Client: How does a nanobody grip a surface where greasy side chains lie among opposite charges and exposed backbone? The site is on UPF0235 protein A2X36_14410, from unclassified Elusimicrobiota.

Target sequence: MTGVPPRIEAAVFLKLRVHPGSKKDSIAKTGPDRYEISVRAPAENGRANAACLDLLGRELGVPPRSIRLIKGGKSPSKIVEVLQR

Starting nanobody: QVQLVESGGGLVQAGGSLRLSCAASRRSDTISWMAWFRQAPGKEREFVAKINMVVGTATYGDSVKGRFTISRDNAEYLVYLQMDSLKPEDTAVYYCAASVTGAGRTRPEAYQYWGQGTQVTVSS

Structure prediction before any mutation:
Amino acid sequence: MTGVPPRIEAAVFLKLRVHPGSKKDSIAKTGPDRYEISVRAPAENGRANAACLDLLGRELGVPPRSIRLIKGGKSPSKIVEVLQR
Amino acid sequence: QVQLVESGGGLVQAGGSLRLSCAASRRSDTISWMAWFRQAPGKEREFVAKINMVVGTATYGDSVKGRFTISRDNAEYLVYLQMDSLKPEDTAVYYCAASVTGAGRTRPEAYQYWGQGTQVTVSS
């Protein structure tokens, strides 16, 4: 019996590779904790970061507010933390 | 090359319960979502439930909300559908599906891998 439902009791950390200023938004899972993300939004003023978190939230089925940028705010290589509630 | 195998189908009386399992015969680190669909005779394939394989977020079709629960093992290679309060209308072939592209959608076209299906029959 595997009656333990999947749940997020602790934070999940994901590694992202982000391409700002792309022709279209896209997201692909490239490993168990890795995503490659392209966004149309430009890099400056945090706009690509915001667009990236929105796209990732839709992909994972969580609100963007549950995803926090931990590392790489000005880098294409980012680490985010995903919290449930 | 992911192969999905369903099990746990059978005959059950209305009001009863069944638990379906789906096992992936090969691991894929790029599977994003797994889902259950069902198809009754003469009907189109209907979305039942999906679960995100990274964070465990689950979504259900309207006809099964509150009665069915999708879950996964910590090993990420088994997915379950617990079906409670079964009705004759739940009679169908149930299919397990997996998506490697990130869209956890409710349309069958969004899923790249499919099991052969397991029959669930709910008698009154």

Consultant: It has to cover the nonpolar patches while giving polar groups partners to replace water. All structures and binding effects here are model predictions, not experimental findings. Numbering is sequential along each chain, with no antibody scheme. Every edit is in the binder, and each trial is compared with the template, the best design so far.

Client: What happens to binding with asparagine in place of Asp29 and glycine in place of Ser32, both in CDR1, plus arginine in place of Asn52 in CDR2?

Consultant: It likely falls steeply. In the template, Asp29 makes a backbone hydrogen bond to target Lys29 and lies against target Gly31 and Pro32. Ser32 grazes target Lys29 and Glu59, and Asn52 rests on target Leu60. The variant has no reliable pose, so no single edit can be blamed.

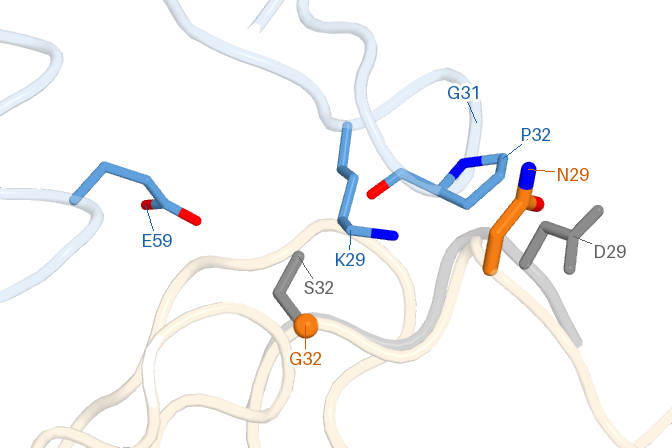
Asn29 and Gly32 overlaid on the template's pose near target Lys29, Pro32 and Glu59, with old side chains gray, new ones orange and target residues blue. Here and below, any dashes link polar atoms that lie close in one sampled model; only those that persist from model to model count as bonds in the text.

Client: Is complex formation favoured by tyrosine in place of Ser32 and phenylalanine in place of Asn52?

Consultant: Strongly disfavoured, by prediction. No convincing placement emerges. Rings may be too bulky where small polar side chains meet the target.

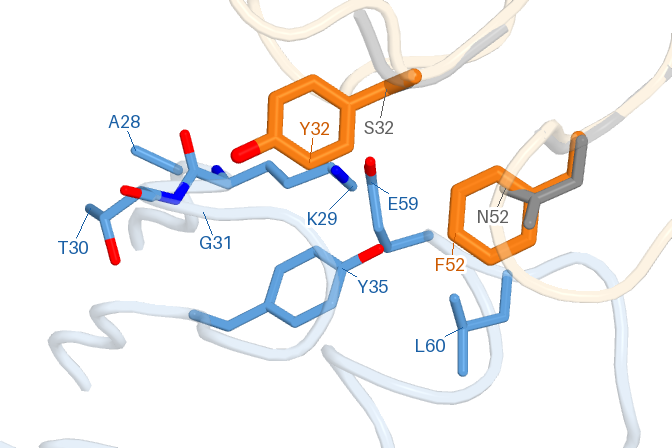
Tyr32 and Phe52 overlaid on the template's pose, with target Lys29, Tyr35, Glu59 and Leu60.

Client: Is alanine in place of Asn52, with tyrosine in place of Val54, an improvement?

Consultant: No, a large predicted regression. These CDR2 edits shrink the side chain on target Leu60 and enlarge the one on target Lys29. The pose is too uncertain to separate their effects.

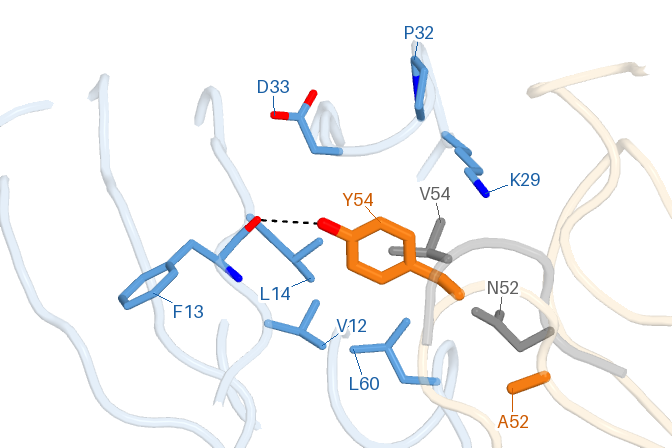
Ala52 and Tyr54, with target Leu14, Lys29 and Leu60.

Client: What happens with phenylalanine in place of Trp33 and, in CDR3, lysine in place of Gly102?

Consultant: Binding likely drops sharply, leaving no dependable pose. Trp33 hydrogen-bonds to the backbone of target Glu59 and covers target Leu60 and Gly61, while Gly102 only brushes that glutamate. Phenylalanine lacks tryptophan's ring NH, though that need not be the cause.

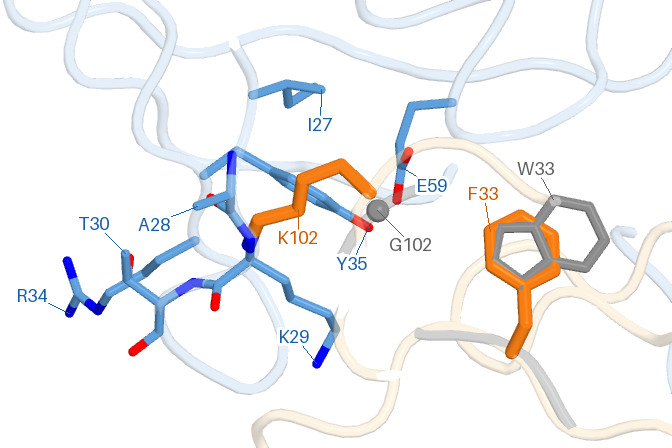
Phe33 and Lys102 overlaid on the template's pose, with target Ile27, Lys29 and Glu59.

Client: Is the complex favoured by isoleucine in place of Asp29, phenylalanine in place of Asn52 and aspartate in place of Val54?

Consultant: Heavily disfavoured in the model. Aspartate might pair with target Lys29, which Val54 touches, but no trustworthy pose supports that.

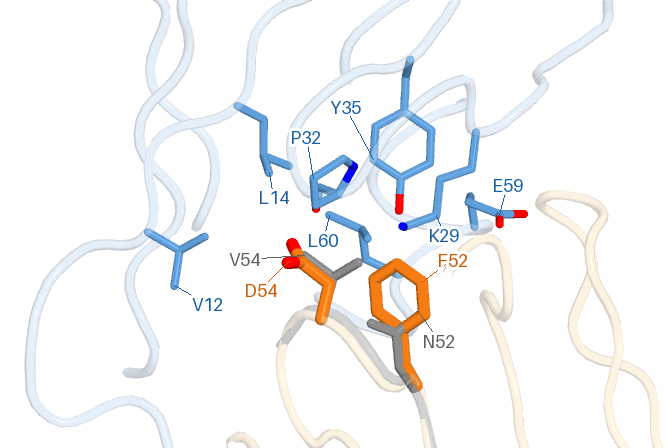
Phe52 and Asp54 overlaid on the template's pose, with target Leu14, Lys29 and Leu60.

Client: Does methionine in place of Ile51, with leucine in place of Gly102, improve binding?

Consultant: No, a predicted regression. Binder position 51 has no lasting target contact either way. Leu102 now presses against target Ile27 and Glu59, so the contacts don't explain the loss.

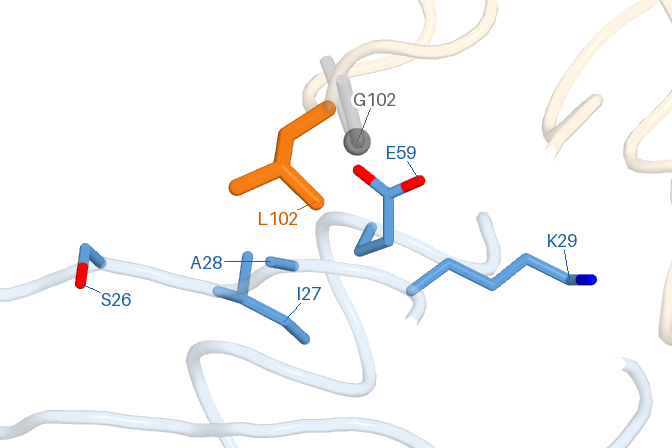
Leu102 with target Ile27 and Glu59.

Client: What becomes of binding with leucine in place of Ile31, proline in place of Val54 and histidine in place of Thr57?

Consultant: It likely goes far down, and the placement becomes uncertain. Ile31 only skims target Lys29, but Thr57 hydrogen-bonds to the backbone of target Leu60 and sits against target Gly61. Histidine may not fit there, and proline could distort CDR2.

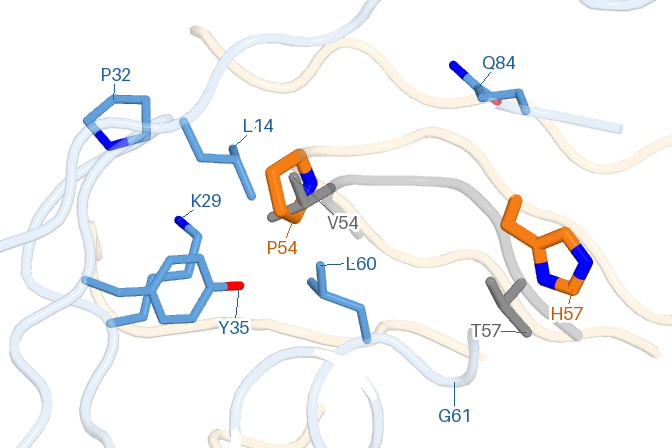
Pro54 and His57, with target Lys29, Leu60 and Gly61.

Client: Is association favoured by asparagine in place of Thr30 and lysine in place of Asn52?

Consultant: The prediction strongly disfavours it. The binder's Thr30 normally meets the target's own Thr30, and lysine brings a charge to the position beside target Leu60. No credible pose shows which matters.

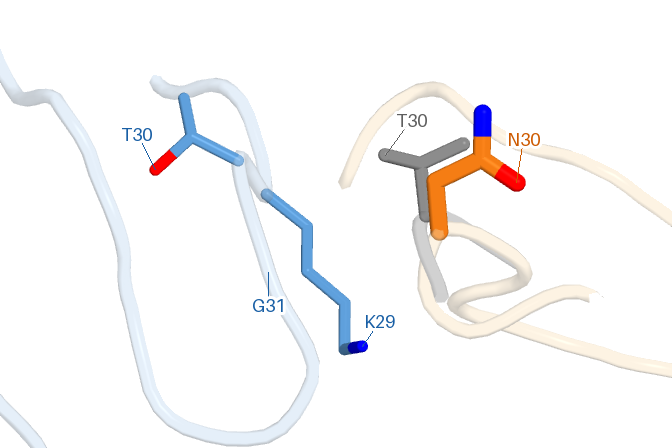
Asn30 overlaid on the template's pose, with target Lys29, Thr30 and Gly31.

Client: Is proline in place of Val55, with aspartate in place of Gly56, an improvement?

Consultant: No, a large computed regression, without a settled pose. Val55 leans on target Leu60, while Gly56 has no regular partner. Both edits restrict the backbone, so CDR2 may lose a shape it needs.

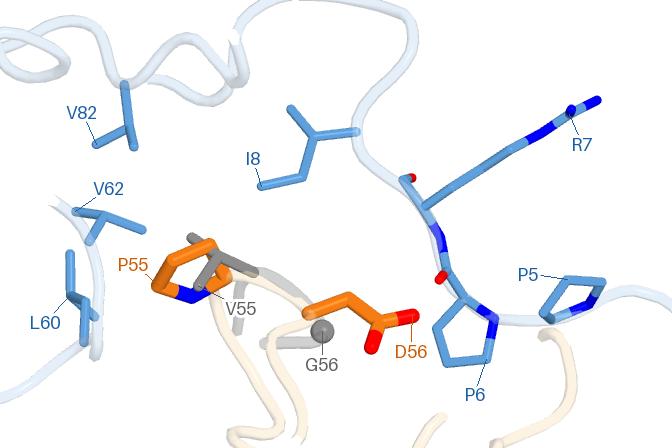
Pro55 and Asp56 overlaid on the template's pose, with target Pro6, Leu60 and Val62.

Client: What happens with glutamate in place of Asp29, asparagine in place of Thr30 and isoleucine in place of Val54?

Consultant: Binding likely goes down. These modest edits alter residues along the target's stretch from Lys29 to Pro32, but the pose is too doubtful to give a reason.

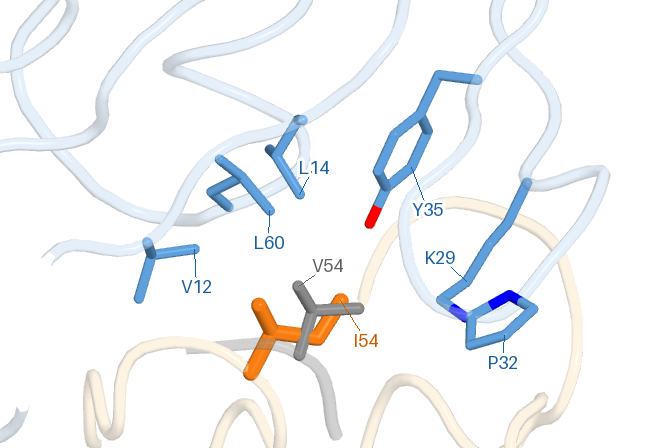
Ile54 with target Leu14, Lys29 and Tyr35.

Client: Is the complex favoured by serine in place of Thr30, serine in place of Asn52 and tyrosine in place of Val54?

Consultant: Greatly disfavoured, the model says, with no firm placement. Long, short and aromatic replacements for Asn52 have now all fared badly. That suggests asparagine suits the spot beside target Leu60, although it is never changed alone.

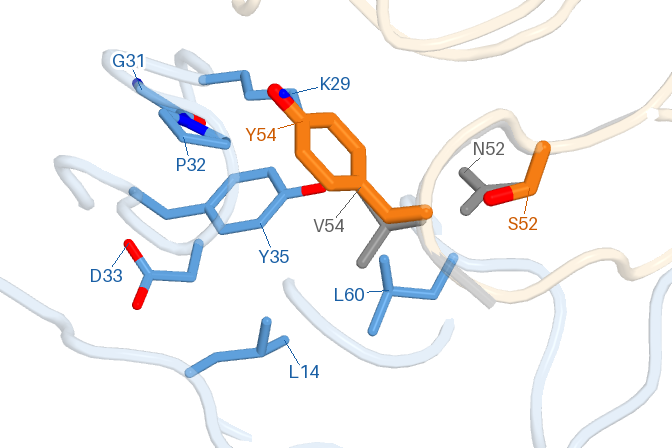
Ser52 and Tyr54 overlaid on the template's pose, with target Lys29, Tyr35 and Leu60.

Client: Does arginine in place of Thr30, with leucine in place of Trp33, improve matters?

Consultant: No; predicted binding is about the same. Arg30 only brushes target Lys29 and Thr30, and Leu33 gives up the tryptophan's contacts. However, binder Asn52 now hydrogen-bonds to the backbone of target Glu59, and the backbone of binder Gly102 bonds to that residue too. These may compensate, so tryptophan appears dispensable in this combination.

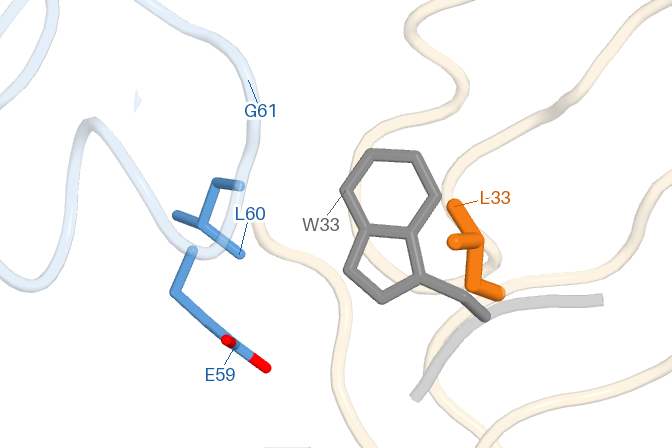
Leu33 with target Glu59, Leu60 and Gly61.

Client: What happens with tyrosine in place of Ile51 and serine in place of Gly56?

Consultant: Binding likely weakens. Neither position holds a target contact before or after, so the effect seems indirect. Binder Trp33 loses its bond to target Glu59, and Asn52 and Val55 stop packing against target Leu60. New hydrogen bonds, from Asn52 to target Leu60 and Gly102 to target Glu59, apparently fall short, even with Val54 reaching target Leu14.

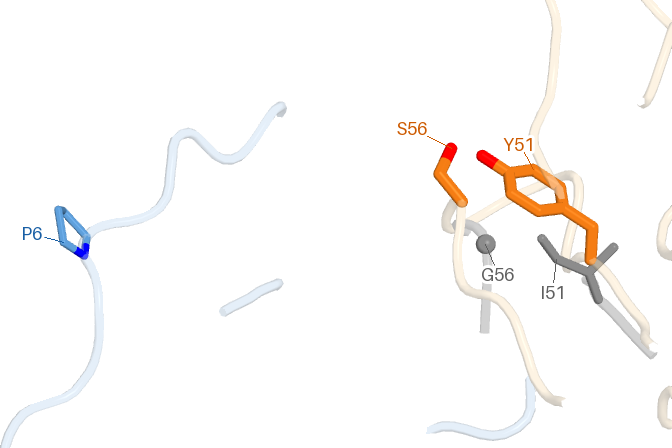
Tyr51 and Ser56, with target Pro6.

Client: Is the complex favoured by histidine in place of both Ser32 and Gly102?

Consultant: It is predicted to be much disfavoured. Both original residues lightly touch target Glu59. Rings might crowd that area, but there is no reliable pose to confirm it.

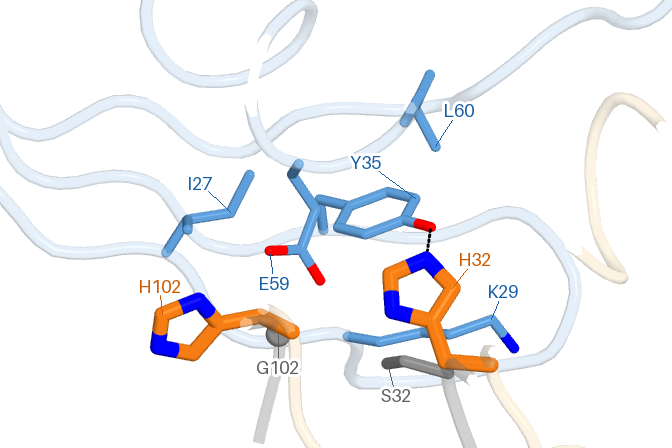
His32 and His102, with target Ile27, Lys29 and Glu59.

Client: Do we gain from aspartate in place of Thr30, asparagine in place of Ser32 and leucine in place of Ile51?

Consultant: No, the model gives a large regression. The CDR1 edits alter light contacts around target Lys29 and Thr30, but the placement is too uncertain to explain the loss.

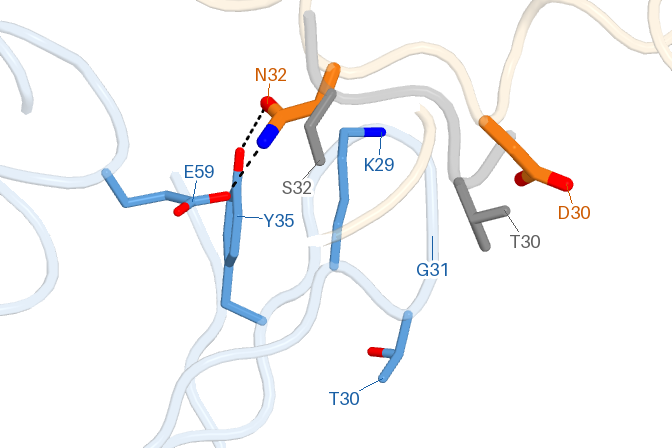
Asp30 and Asn32, with target Lys29, Thr30 and Glu59.

Client: What happens with aspartate in place of Ser32 and serine in place of Thr57?

Consultant: Binding likely declines. Ser57 keeps threonine's contacts with target Leu60 and Gly61. Asp32 settles against target Lys29 but brings negative charge near target Glu59. The pose shifts, and binder Ala103 loses its backbone hydrogen bond to that glutamate. Repulsion may contribute, though neither edit is isolated.

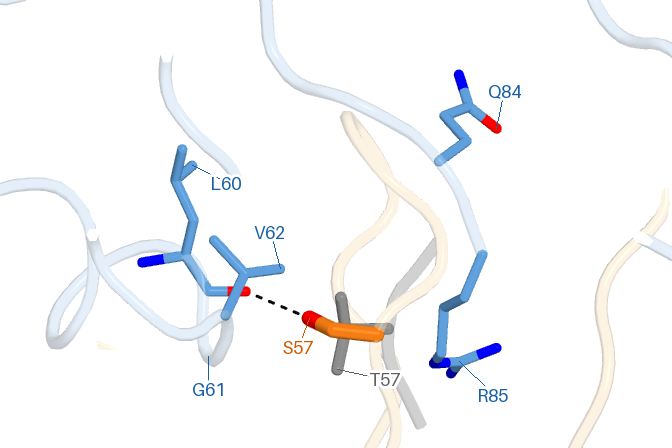
Ser57 with target Leu60, Gly61 and Val62.

Client: Is association favoured by phenylalanine in place of Asp29 and methionine in place of Val55?

Consultant: Disfavoured, by prediction. Phe29 keeps the old contacts and adds target Thr30. Met55 extends beyond target Leu60 to Val12, Val62, Val82 and Gln84, with a backbone hydrogen bond to the last. The contacts don't account for the decline; a broader interface need not be better.

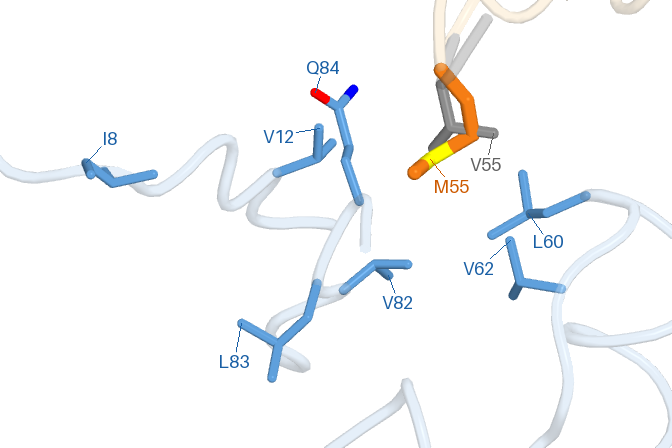
Met55 with target Val12, Leu60, Val62, Val82 and Gln84.

Client: Is it an improvement to have serine in place of Thr30, aspartate in place of Ser32 and threonine in place of Val54?

Consultant: Yes, a predicted improvement, and all three edits enter the template. Where valine simply leaned on target Lys29, the similarly shaped Thr54 hydrogen-bonds to target Lys29 and Tyr35 and packs against target Leu14 and Tyr35. Asp32 fits against target Lys29 and Tyr35 and also bonds to the tyrosine, although target Glu59 remains close. Ser30 only grazes target Lys29, and the backbone bond to that lysine passes from binder Asp29 to Ile31.

The new polar network plausibly outweighs the repulsion, which would explain why Asp32 fares better here than with Ser57. No edit earns the credit alone.

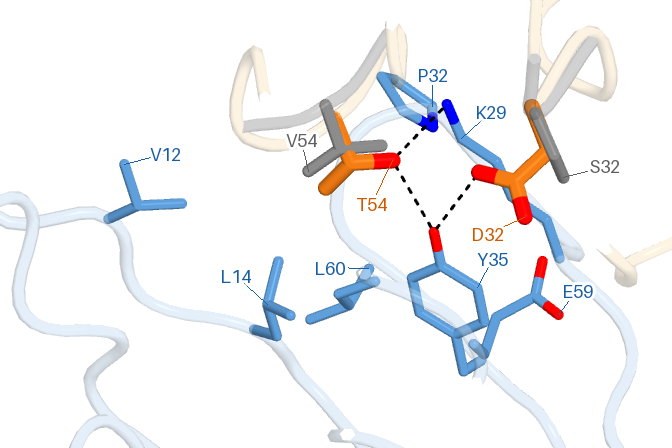
Asp32 and Thr54, with target Leu14, Lys29, Tyr35 and Glu59.

Client: What happens to the new template with threonine in place of Ser30 and lysine in place of Gly104?

Consultant: Binding likely goes up, and both edits are kept. The restored Thr30 packs against target Lys29 and Thr30, perhaps helped by its methyl group, and binder Val55 gains target Val12. Gly104 skimmed target Glu59, whereas Lys104 has no persistent contact. Its charge might help at a distance, but the two effects can't be separated.

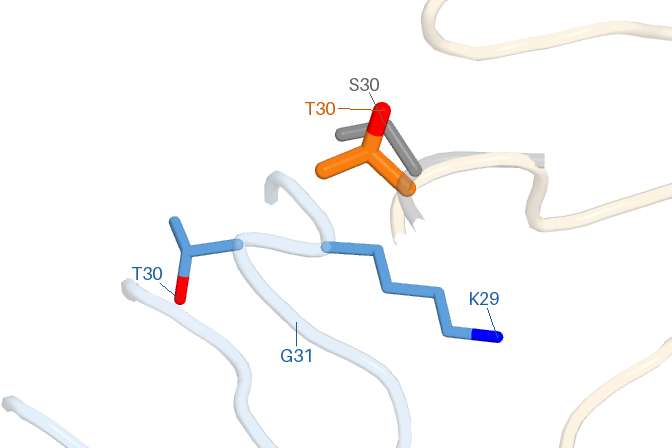
Binder Thr30 with target Lys29, Thr30 and Gly31.

Client: Which design is best overall?

Consultant: This last one, with aspartate in place of Ser32, threonine in place of Val54 and lysine in place of Gly104. It is predicted to bind far better than the start, with moderate confidence in its interface.

Final sequence: QVQLVESGGGLVQAGGSLRLSCAASRRSDTIDWMAWFRQAPGKEREFVAKINMTVGTATYGDSVKGRFTISRDNAEYLVYLQMDSLKPEDTAVYYCAASVTGAKRTRPEAYQYWGQGTQVTVSS

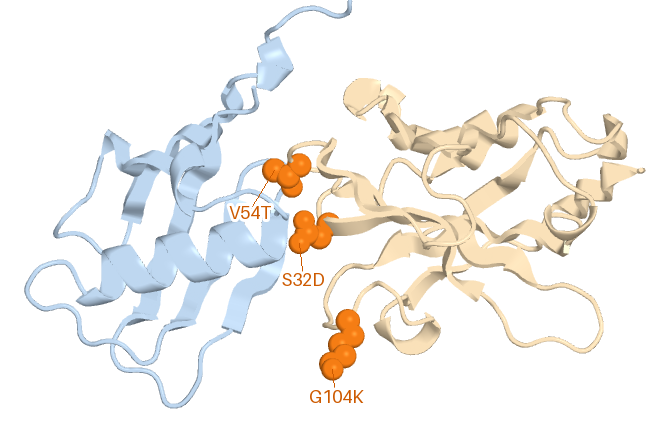
The final complex, with the target pale blue, the binder pale orange and side chains that differ from the start as orange spheres.

Client: So what does this target want from a binder?

Consultant: The predictions favour compact hydrogen-bonding side chains around target Lys29 and Tyr35. Binder Asp32 and Thr54 supply them together, supported by the backbone of Ile31 and the packing of Thr30, while Asp29 rests on target Pro32.

Around target Leu60, they favour keeping Asn52, a small hydrophobic Val55 that also reaches target Val12 and Val82, and Thr57 bonding to the leucine's backbone. Target Glu59 takes a backbone hydrogen bond from binder Trp33, which may be replaceable, and a salt bridge from binder Arg105 in the final design.

They argue against replacing binder Asn52, putting rings at binder positions 32 or 54, adding proline to CDR2, or disturbing Ile51 and Gly56 just because they lack contacts. These cautions all rest on combined edits. Acid near target Glu59 seems best avoided unless it finds polar partners, as Asp32 does alongside Thr54.